# Fitting a minibinder to an acidic strand

An exposed strand rich in aspartate and glutamate poses an awkward chemical problem. Its backbone offers hydrogen bonds, but its charged side chains are well solvated, and a binder must compensate for any water it strips from them. The site considered here centres on such a strand in the CPXCG motif-containing cysteine-rich protein from Enterobacteriaceae.

Target sequence: MSMVLYMCSSCKKEHKINLSDFDVWEETENCSSGLKREIWMKFEDECECGHDVEIMLNQTEYPIGVLNDIEVHSASNAGNIRVSSAA

Starting minibinder, 90 residues: NLNLLKKLLKKLIVKQFIRDAKRLQKAAKKLPGTSLSVSQVGNIVSLGYVDSNGFTPRMVMDVKKRSPGRVRRHFKRILARVRERMALLQ

Co-folded model of the target and the binder:
């Protein structure tokens, strides 16, 4: 099970959440070397300090069978984001 | 009570999502090579789309573990993505 660590930029408190707590969708399309699959993962929460936290992660599998690392695509009010892969 | 209200609100949000998705499904039938599916099994809501370019967005969400607001926002995102892609085909 993959975990995500982040720090609220407003109150500096560190948080640990499961990747299963993210809202997920994927997109597949045909590319020159085969199918490309993109996995989009969005997390939204209100920090105890009252500020909203948003994190968008992206993971690409291209070609199929080659799964790349999860990347931080964008974030709002969240810093020091680290993704711990279970593999 | 608040928990019951949240549960009822999520049911309405899912119902509206399925109505919107079925509306897009009907529109997709008018486009070559394009289809959309939507389903609900218990708390699991799913959507799939494919078009003639082979673009295939998919979503599966367990709405029990999410607040109504998160569910609504997530549903809006996937529908907007599908609408955006369908517009490119017209």
């Amino acid at each position: 099970m993959s975990m995500v660590l982040y720090m609220c930029s407003s109150c500096k408190k560190e948080h640990k959440i499961n990747l299963s707590d993210f809202d997920v969708w994927e997109e597949t399309e045909n590319c020159s070397s085969g199918l490309k699959r993109e996995i989009w993962m969005k997390f939204e929460d209100e920090c105890e300090c009252g500020h909203d936290v948003e994190i968008m992660l992206n993971q690409t599998e291209y070609p199929i069978g080659v799964l790349n690392d999860i990347e931080v695509h964008s974030a709002s009010n969240a810093g020091n984001i680290r993704v711990s892969s279970a593999a | 009570n608040l928990n019951l209200l949240k549960k009822l609100l999520k049911k309405l949000i899912v119902k509206q999502f399925i109505r919107d998705a079925k509306r897009l499904q009907k529109a997709a039938k008018k486009l070559p090579g394009t289809s959309l599916s939507v389903s609900q099994v218990g708390n699991i809501v799913s959507l799939g789309y494919v078009d003639s370019n082979g673009f295939t967005p998919r979503m599966v969400m367990d709405v029990k573990k999410r607040s109504p607001g998160r569910v609504r926002r997530h549903f809006k995102r996937i529908l907007a993505r599908v609408r955006e892609r369908m517009a490119l085909l017209q």

All structures and outcomes here are computed predictions, and none is confirmed by experiment. Each variant is built on and compared with the template, meaning the best design so far. Swaps are always in the binder, and target residues are identified as such.

## Methionine 59 to leucine

Assuming the binder swaps methionine 59 to leucine, the complex is predicted to be far less stable. Met59, in the binder's third strand, only grazes target Val24 and Trp25, yet the leucine variant cannot be placed reliably on the target. Such light contacts do not explain so large a loss. Met59 stays.

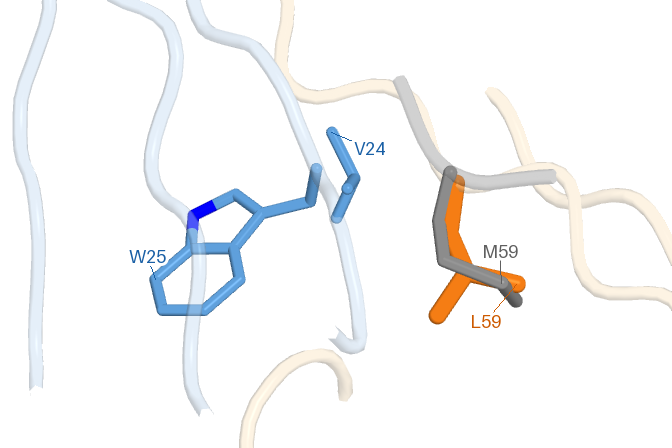
Methionine 59 to leucine beside target Val24 and Trp25, with the old side chain in gray, the new one in orange and target residues in blue. These views use one predicted model apiece and draw its polar contacts as dashes; the discussion ignores those that don't recur across predictions.

## Phenylalanine 55 to leucine and arginine 81 to aspartate

The variant combining phenylalanine 55 to leucine with arginine 81 to aspartate loses much predicted strength against the template. Phe55, in the third strand, lies against target Glu27 and Glu29, while Arg81, in the second helix, forms a salt bridge with that same Glu27. The variant has no dependable binding geometry and is dropped. Repulsion between the new aspartate and the glutamate is plausible, but this pair cannot separate the two effects.

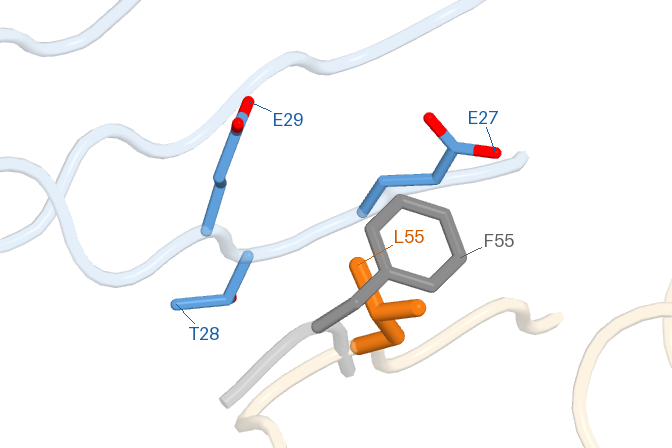
Phenylalanine 55 to leucine, with target Glu27, Thr28 and Glu29.

## Threonine 56 to serine

Were the binder to swap threonine 56 to serine, the predicted result would be better binding. Either residue joins the third strand to target Thr28 through a hydrogen bond between backbones, the usual way strands pair. Serine lacks threonine's methyl group, but the unchanged contact offers no reason for the gain. Ser56 enters the template.

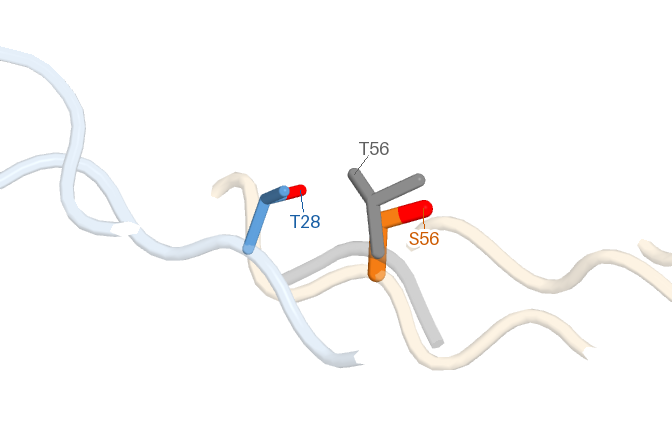
Threonine 56 to serine, with target Thr28.

## Arginine 58 to methionine

Assuming the binder swaps arginine 58 to methionine, the modelled complex is much less stable. In the template, Arg58 pairs its backbone with target Glu26, rests against it and forms a salt bridge with it. Methionine could offer the same backbone and a long side chain, so the missing charge is a likely reason that the variant finds no reliable placement. Arg58 is kept.

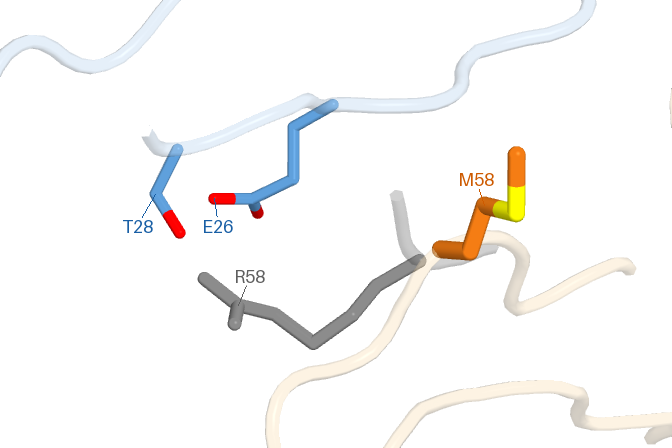
Arginine 58 to methionine, overlaid on the template's pose, with target Glu26 and Thr28.

## Arginine 73 to histidine and arginine 81 to glutamate

With arginine 73 to histidine and arginine 81 to glutamate, the computed interaction is far weaker than the template's. These helix arginines form salt bridges with target Glu44 and Glu27, respectively. Histidine is shorter and mostly neutral, and glutamate reverses the charge, so either swap could account for the variant's uncertain position on the target. Neither is carried forward.

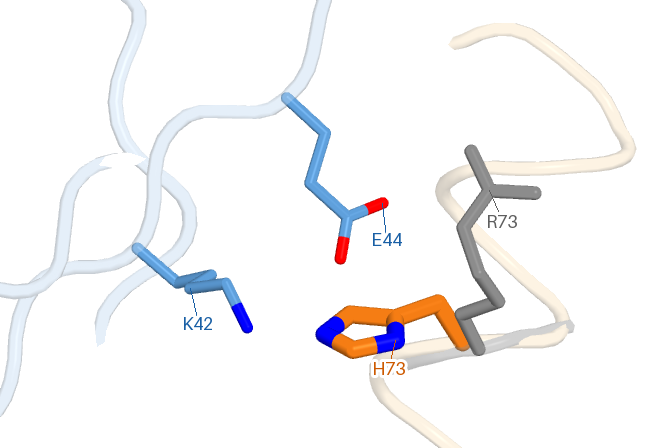
Arginine 73 to histidine, overlaid on the template's pose, with target Lys42 and Glu44.

## Serine 52 to glycine and arginine 66 to lysine

Were the binder to take on serine 52 to glycine and arginine 66 to lysine, binding would be expected to improve. Both sit in loops, and position 52 has no lasting contact with the target before or after. Arg66 hydrogen-bonds to the backbone of target Phe22 and forms a salt bridge with target Asp23, whereas Lys66 only brushes that aspartate. Meanwhile, binder Arg70 settles against it.

The gain might come from this rearrangement or from glycine's backbone freedom, so neither swap can claim it alone. Both join the template.

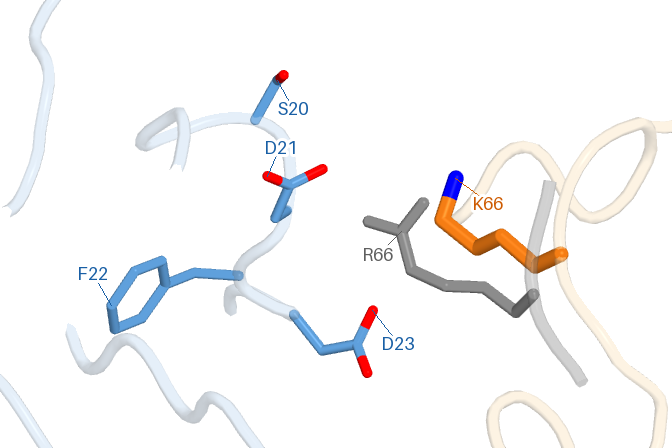
Arginine 66 to lysine, with target Ser20, Asp21, Phe22 and Asp23.

## Phenylalanine 55 to isoleucine and arginine 73 to tryptophan

Assuming the binder acquires phenylalanine 55 to isoleucine and arginine 73 to tryptophan, predicted stability falls sharply. The first swap removes the flat ring lying over target Glu27 and Glu29. The second puts a bulky neutral ring where a positive charge pairs with target Glu44. No trustworthy bound arrangement emerges, and either change may be responsible. The template stands.

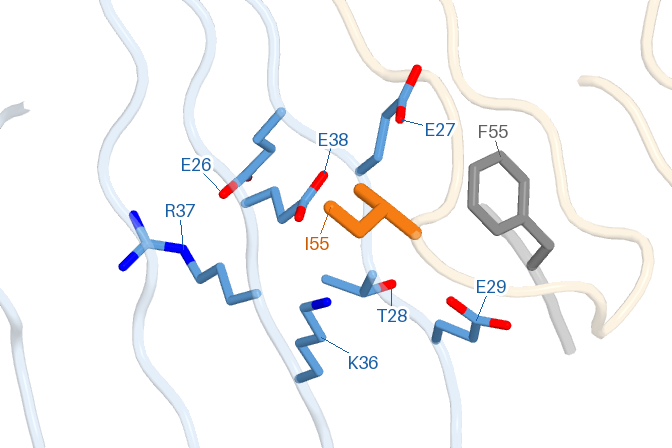
Phenylalanine 55 to isoleucine, overlaid on the template's pose, with target residues including Glu27, Thr28 and Glu29.

## Serine 56 to threonine

The serine 56 to threonine variant loses a great deal of predicted strength against the template. The backbone hydrogen bond to target Thr28 survives, so the contacts leave the loss unexplained. The direction does agree with the earlier comparison of these two residues, and Ser56 remains.

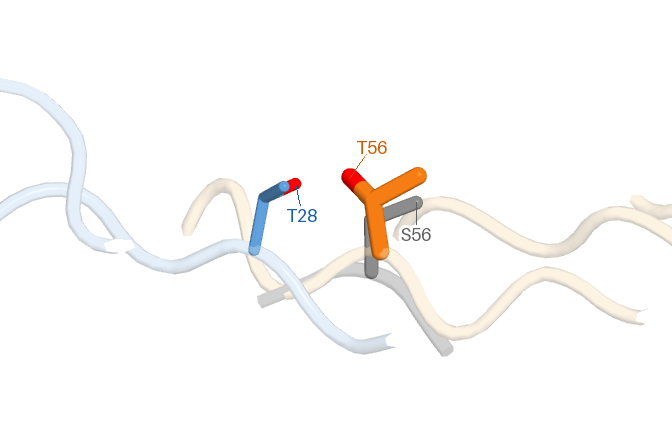
Serine 56 to threonine, with target Thr28.

## Arginine 70 to glutamate

Were the binder to swap arginine 70 to glutamate, the result would be a large loss of predicted binding. From the second helix, Arg70 hydrogen-bonds to the backbone of target Asp21 and lies against target Asp23, forming a salt bridge there. Glutamate would face that aspartate with a like charge and no side-chain hydrogen bond donor, which probably explains why the variant cannot be positioned with confidence. Arg70 stays.

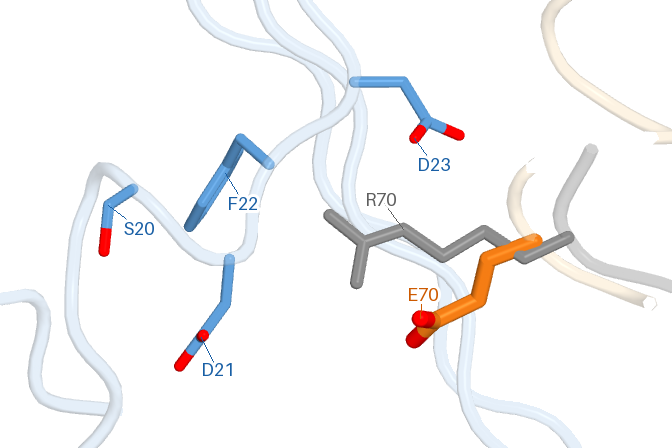
Arginine 70 to glutamate, with target Ser20, Asp21, Phe22 and Asp23.

## Histidine 74 to glutamine

Assuming the binder swaps histidine 74 to glutamine, the complex is expected to be far less stable. His74, in the second helix, nestles against target Asp23 and Val24 and hydrogen-bonds to the valine's backbone. Glutamine preserves the hydrogen bond and the aspartate contact but loses the close fit against the valine. This suggests that the ring's shape contributes something beyond polarity. His74 is retained.

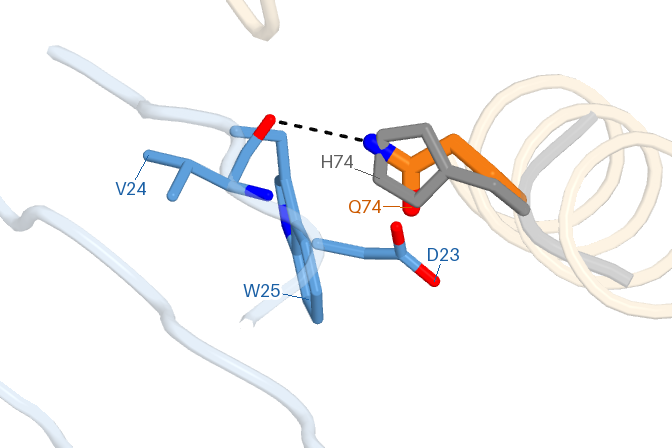
Histidine 74 to glutamine, with target Asp23, Val24 and Trp25.

## Arginine 73 to tyrosine

The arginine 73 to tyrosine variant makes a much weaker modelled interaction than the template. Arg73 both touches target Glu44 and pairs with its charge, while the tyrosine variant has no well-defined bound position. This single swap shows that changing Arg73 alone can be costly, most likely through loss of the salt bridge, a reading that also fits the paired swaps to histidine and tryptophan. The template keeps arginine.

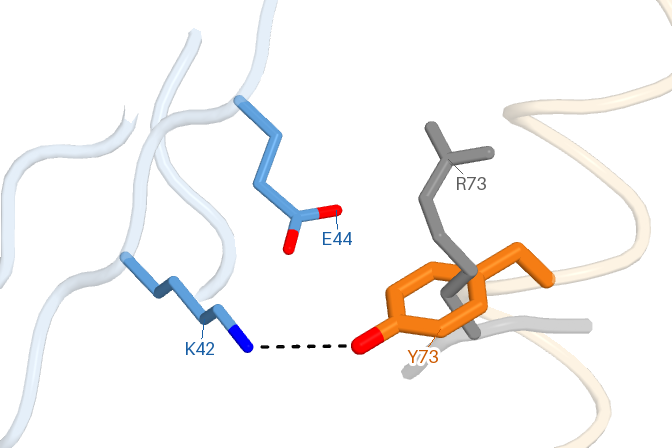
Arginine 73 to tyrosine, with target Lys42 and Glu44.

## Serine 56 to tyrosine

Were the binder to swap serine 56 to tyrosine, predicted binding would drop steeply. Tyrosine keeps the backbone bond to target Thr28, leans on that residue and adds a hydrogen bond to target Asn30. Binder Gly54 also gains a backbone bond with that asparagine. These additions do not explain the loss, and they show why extra contacts alone are a poor guide to a design's quality. Ser56 stays.

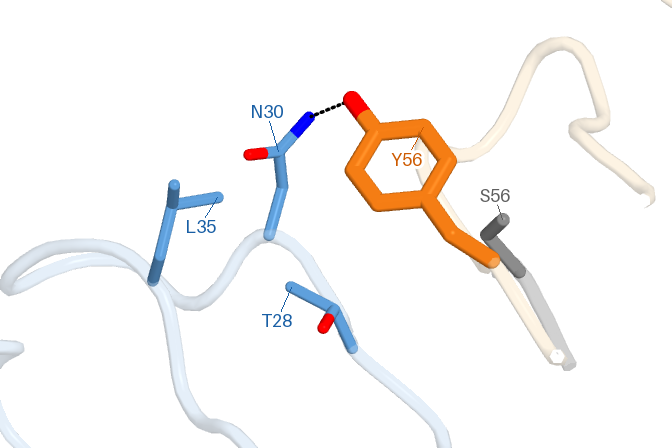
Serine 56 to tyrosine, with target Thr28, Asn30 and Leu35.

## Proline 57 to leucine

Assuming the binder swaps proline 57 to leucine, the predicted complex is more stable. Pro57, in the third strand, only skims target Glu26 and Glu27, whereas leucine fits against target Trp25 and Glu27. A nonpolar side chain suits both the tryptophan ring and the hydrocarbon stem of glutamate, and removing proline may also let the strand adopt a more regular shape.

The neighbours adjust too. Gly54 gains a backbone bond with target Asn30, Ser56 adds a hydrogen bond to target Thr28, and Met59 meets target Trp25. In exchange, Phe55 leaves target Glu29, and His74 loses both its packing and its hydrogen bond with target Val24. Leu57 joins the template.

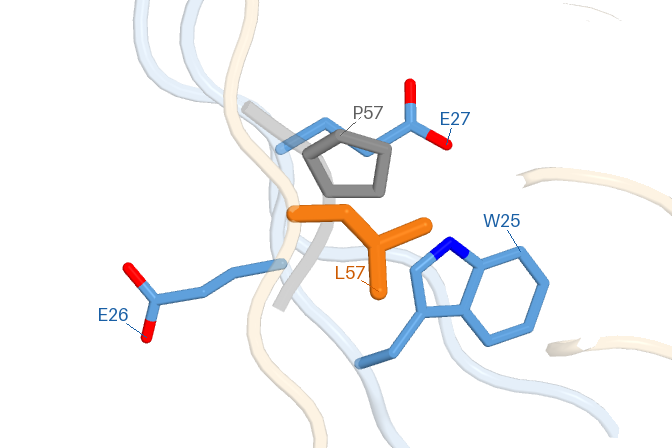
Proline 57 to leucine, with target Trp25, Glu26 and Glu27.

## Histidine 74 to serine

The histidine 74 to serine variant loses predicted strength against the template. Serine hydrogen-bonds to target Asp23 in place of the ring's packing, and binder Met61 also loses contact with that aspartate. Lys66 gains a salt bridge to it, and Arg73 sits more snugly against target Glu44, but these gains apparently do not compensate. As with glutamine, a polar group seems an incomplete substitute for the ring, and His74 remains.

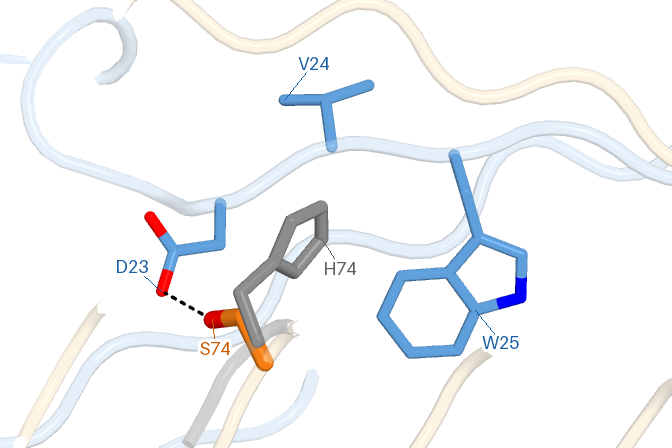
Histidine 74 to serine, with target Asp23, Val24 and Trp25.

## Leucine 57 to methionine

Were the binder to swap leucine 57 to methionine, computed binding would be about the same. Methionine covers target Trp25 and Glu27 as leucine does, although Ser56 loses its extra hydrogen bond to target Thr28. The position appears to accept either nonpolar shape. With no clear gain, the template keeps Leu57.

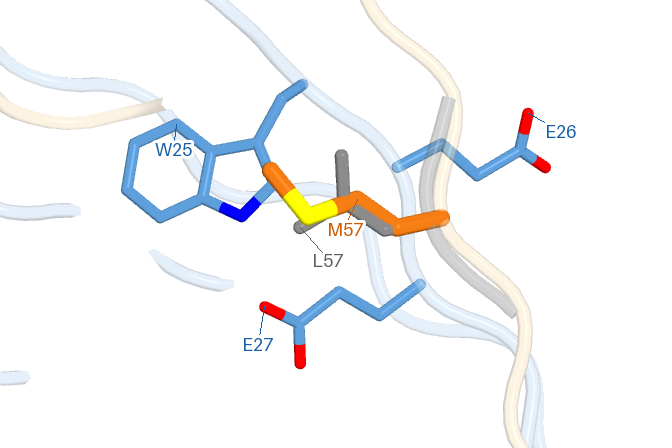
Leucine 57 to methionine, with target Trp25, Glu26 and Glu27.

## Leucine 57 to glutamate

Assuming the binder swaps leucine 57 to glutamate, the modelled complex is far less stable. Glutamate still touches target Glu27 but brings a negative charge close to it and gives up the contact with target Trp25. Binder His74 now reaches that tryptophan without rescuing the design. Repulsion and lost nonpolar contact probably both contribute, and Leu57 stays.

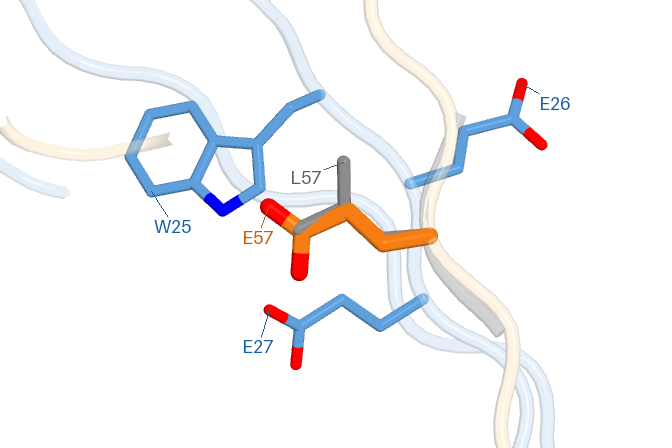
Leucine 57 to glutamate, with target Trp25, Glu26 and Glu27.

## Serine 56 to threonine beside Leu57

On the template carrying Leu57, the serine 56 to threonine variant roughly keeps its predicted strength. Threonine makes both the backbone bond and the additional hydrogen bond to target Thr28, though Gly54 loses its bond with target Asn30. The same swap is very costly beside Pro57, so the preference at position 56 seems to depend on its neighbour. Ser56 is retained.

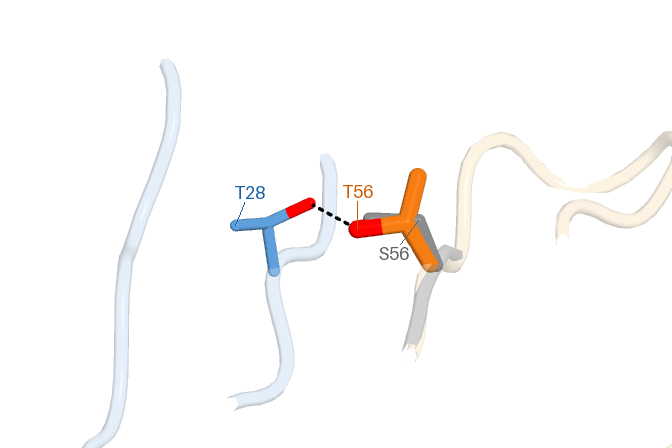
Serine 56 to threonine, with target Thr28.

## Arginine 81 to aspartate

Were the binder to swap arginine 81 to aspartate, the predicted loss of binding would be large. The salt bridge with target Glu27 gives way to neighbouring negative charges. Arg77 also loses its contact with target Lys42 and its salt bridge with target Glu44, and Met61 leaves target Asp23. New contacts, His74 against target Trp25 and a salt bridge from Arg85 to target Glu29, do not make up for this. Charge reversal is the likely cause, consistent with both paired variants that put an acid here. Arg81 stays.

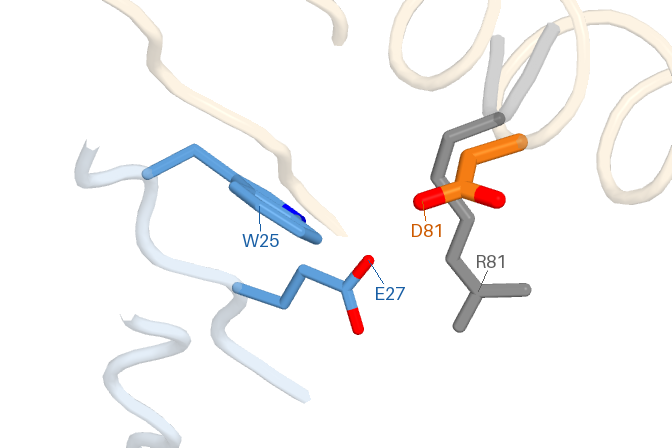
Arginine 81 to aspartate, with target Trp25 and Glu27.

## The swaps carried forward

The best design combines serine 52 to glycine, threonine 56 to serine, proline 57 to leucine and arginine 66 to lysine. It is predicted to bind far better than the starting design, and its interface is modelled with confidence.

Final sequence: NLNLLKKLLKKLIVKQFIRDAKRLQKAAKKLPGTSLSVSQVGNIVSLGYVDGNGFSLRMVMDVKKKSPGRVRRHFKRILARVRERMALLQ

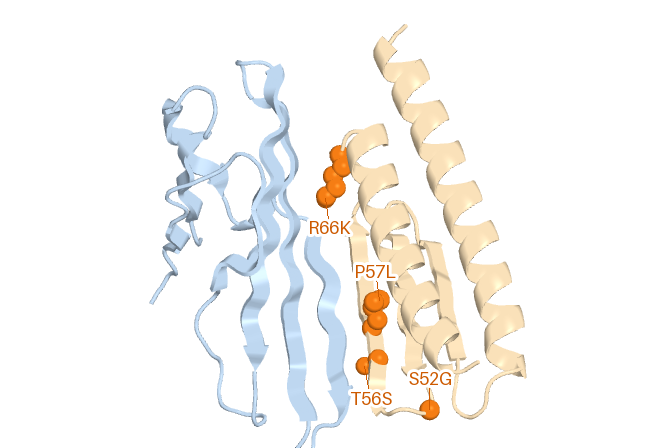
The whole final complex, with the target in pale blue, the binder in pale orange and side chains that differ from the start as orange spheres.

## What this target wants from a binder

The predictions favor a binder strand that pairs with the target's backbone, with Gly54, Ser56 and Arg58 opposite target Asn30, Thr28 and Glu26. Position 56 does best small: serine is the safest choice, and threonine matches it only once Leu57 is present. Position 57 favors leucine or methionine against target Trp25, which Met59, Arg77 and Ile78 also touch. Methionine is preferred to leucine at 59, and histidine to glutamine or serine at 74. Phe55 rests on target Glu27, but its own importance is uncertain because it changes only in paired swaps.

Around this core, the predictions favor positive side chains facing the target's acids: Arg70 for Asp23, Arg73 and Arg77 for Glu44, and Arg81 for Glu27. They also favor keeping arginine at 58. They disfavor acidic residues at 57, 70 and 81, neutral rings at 73, tyrosine at 56 and proline at 57.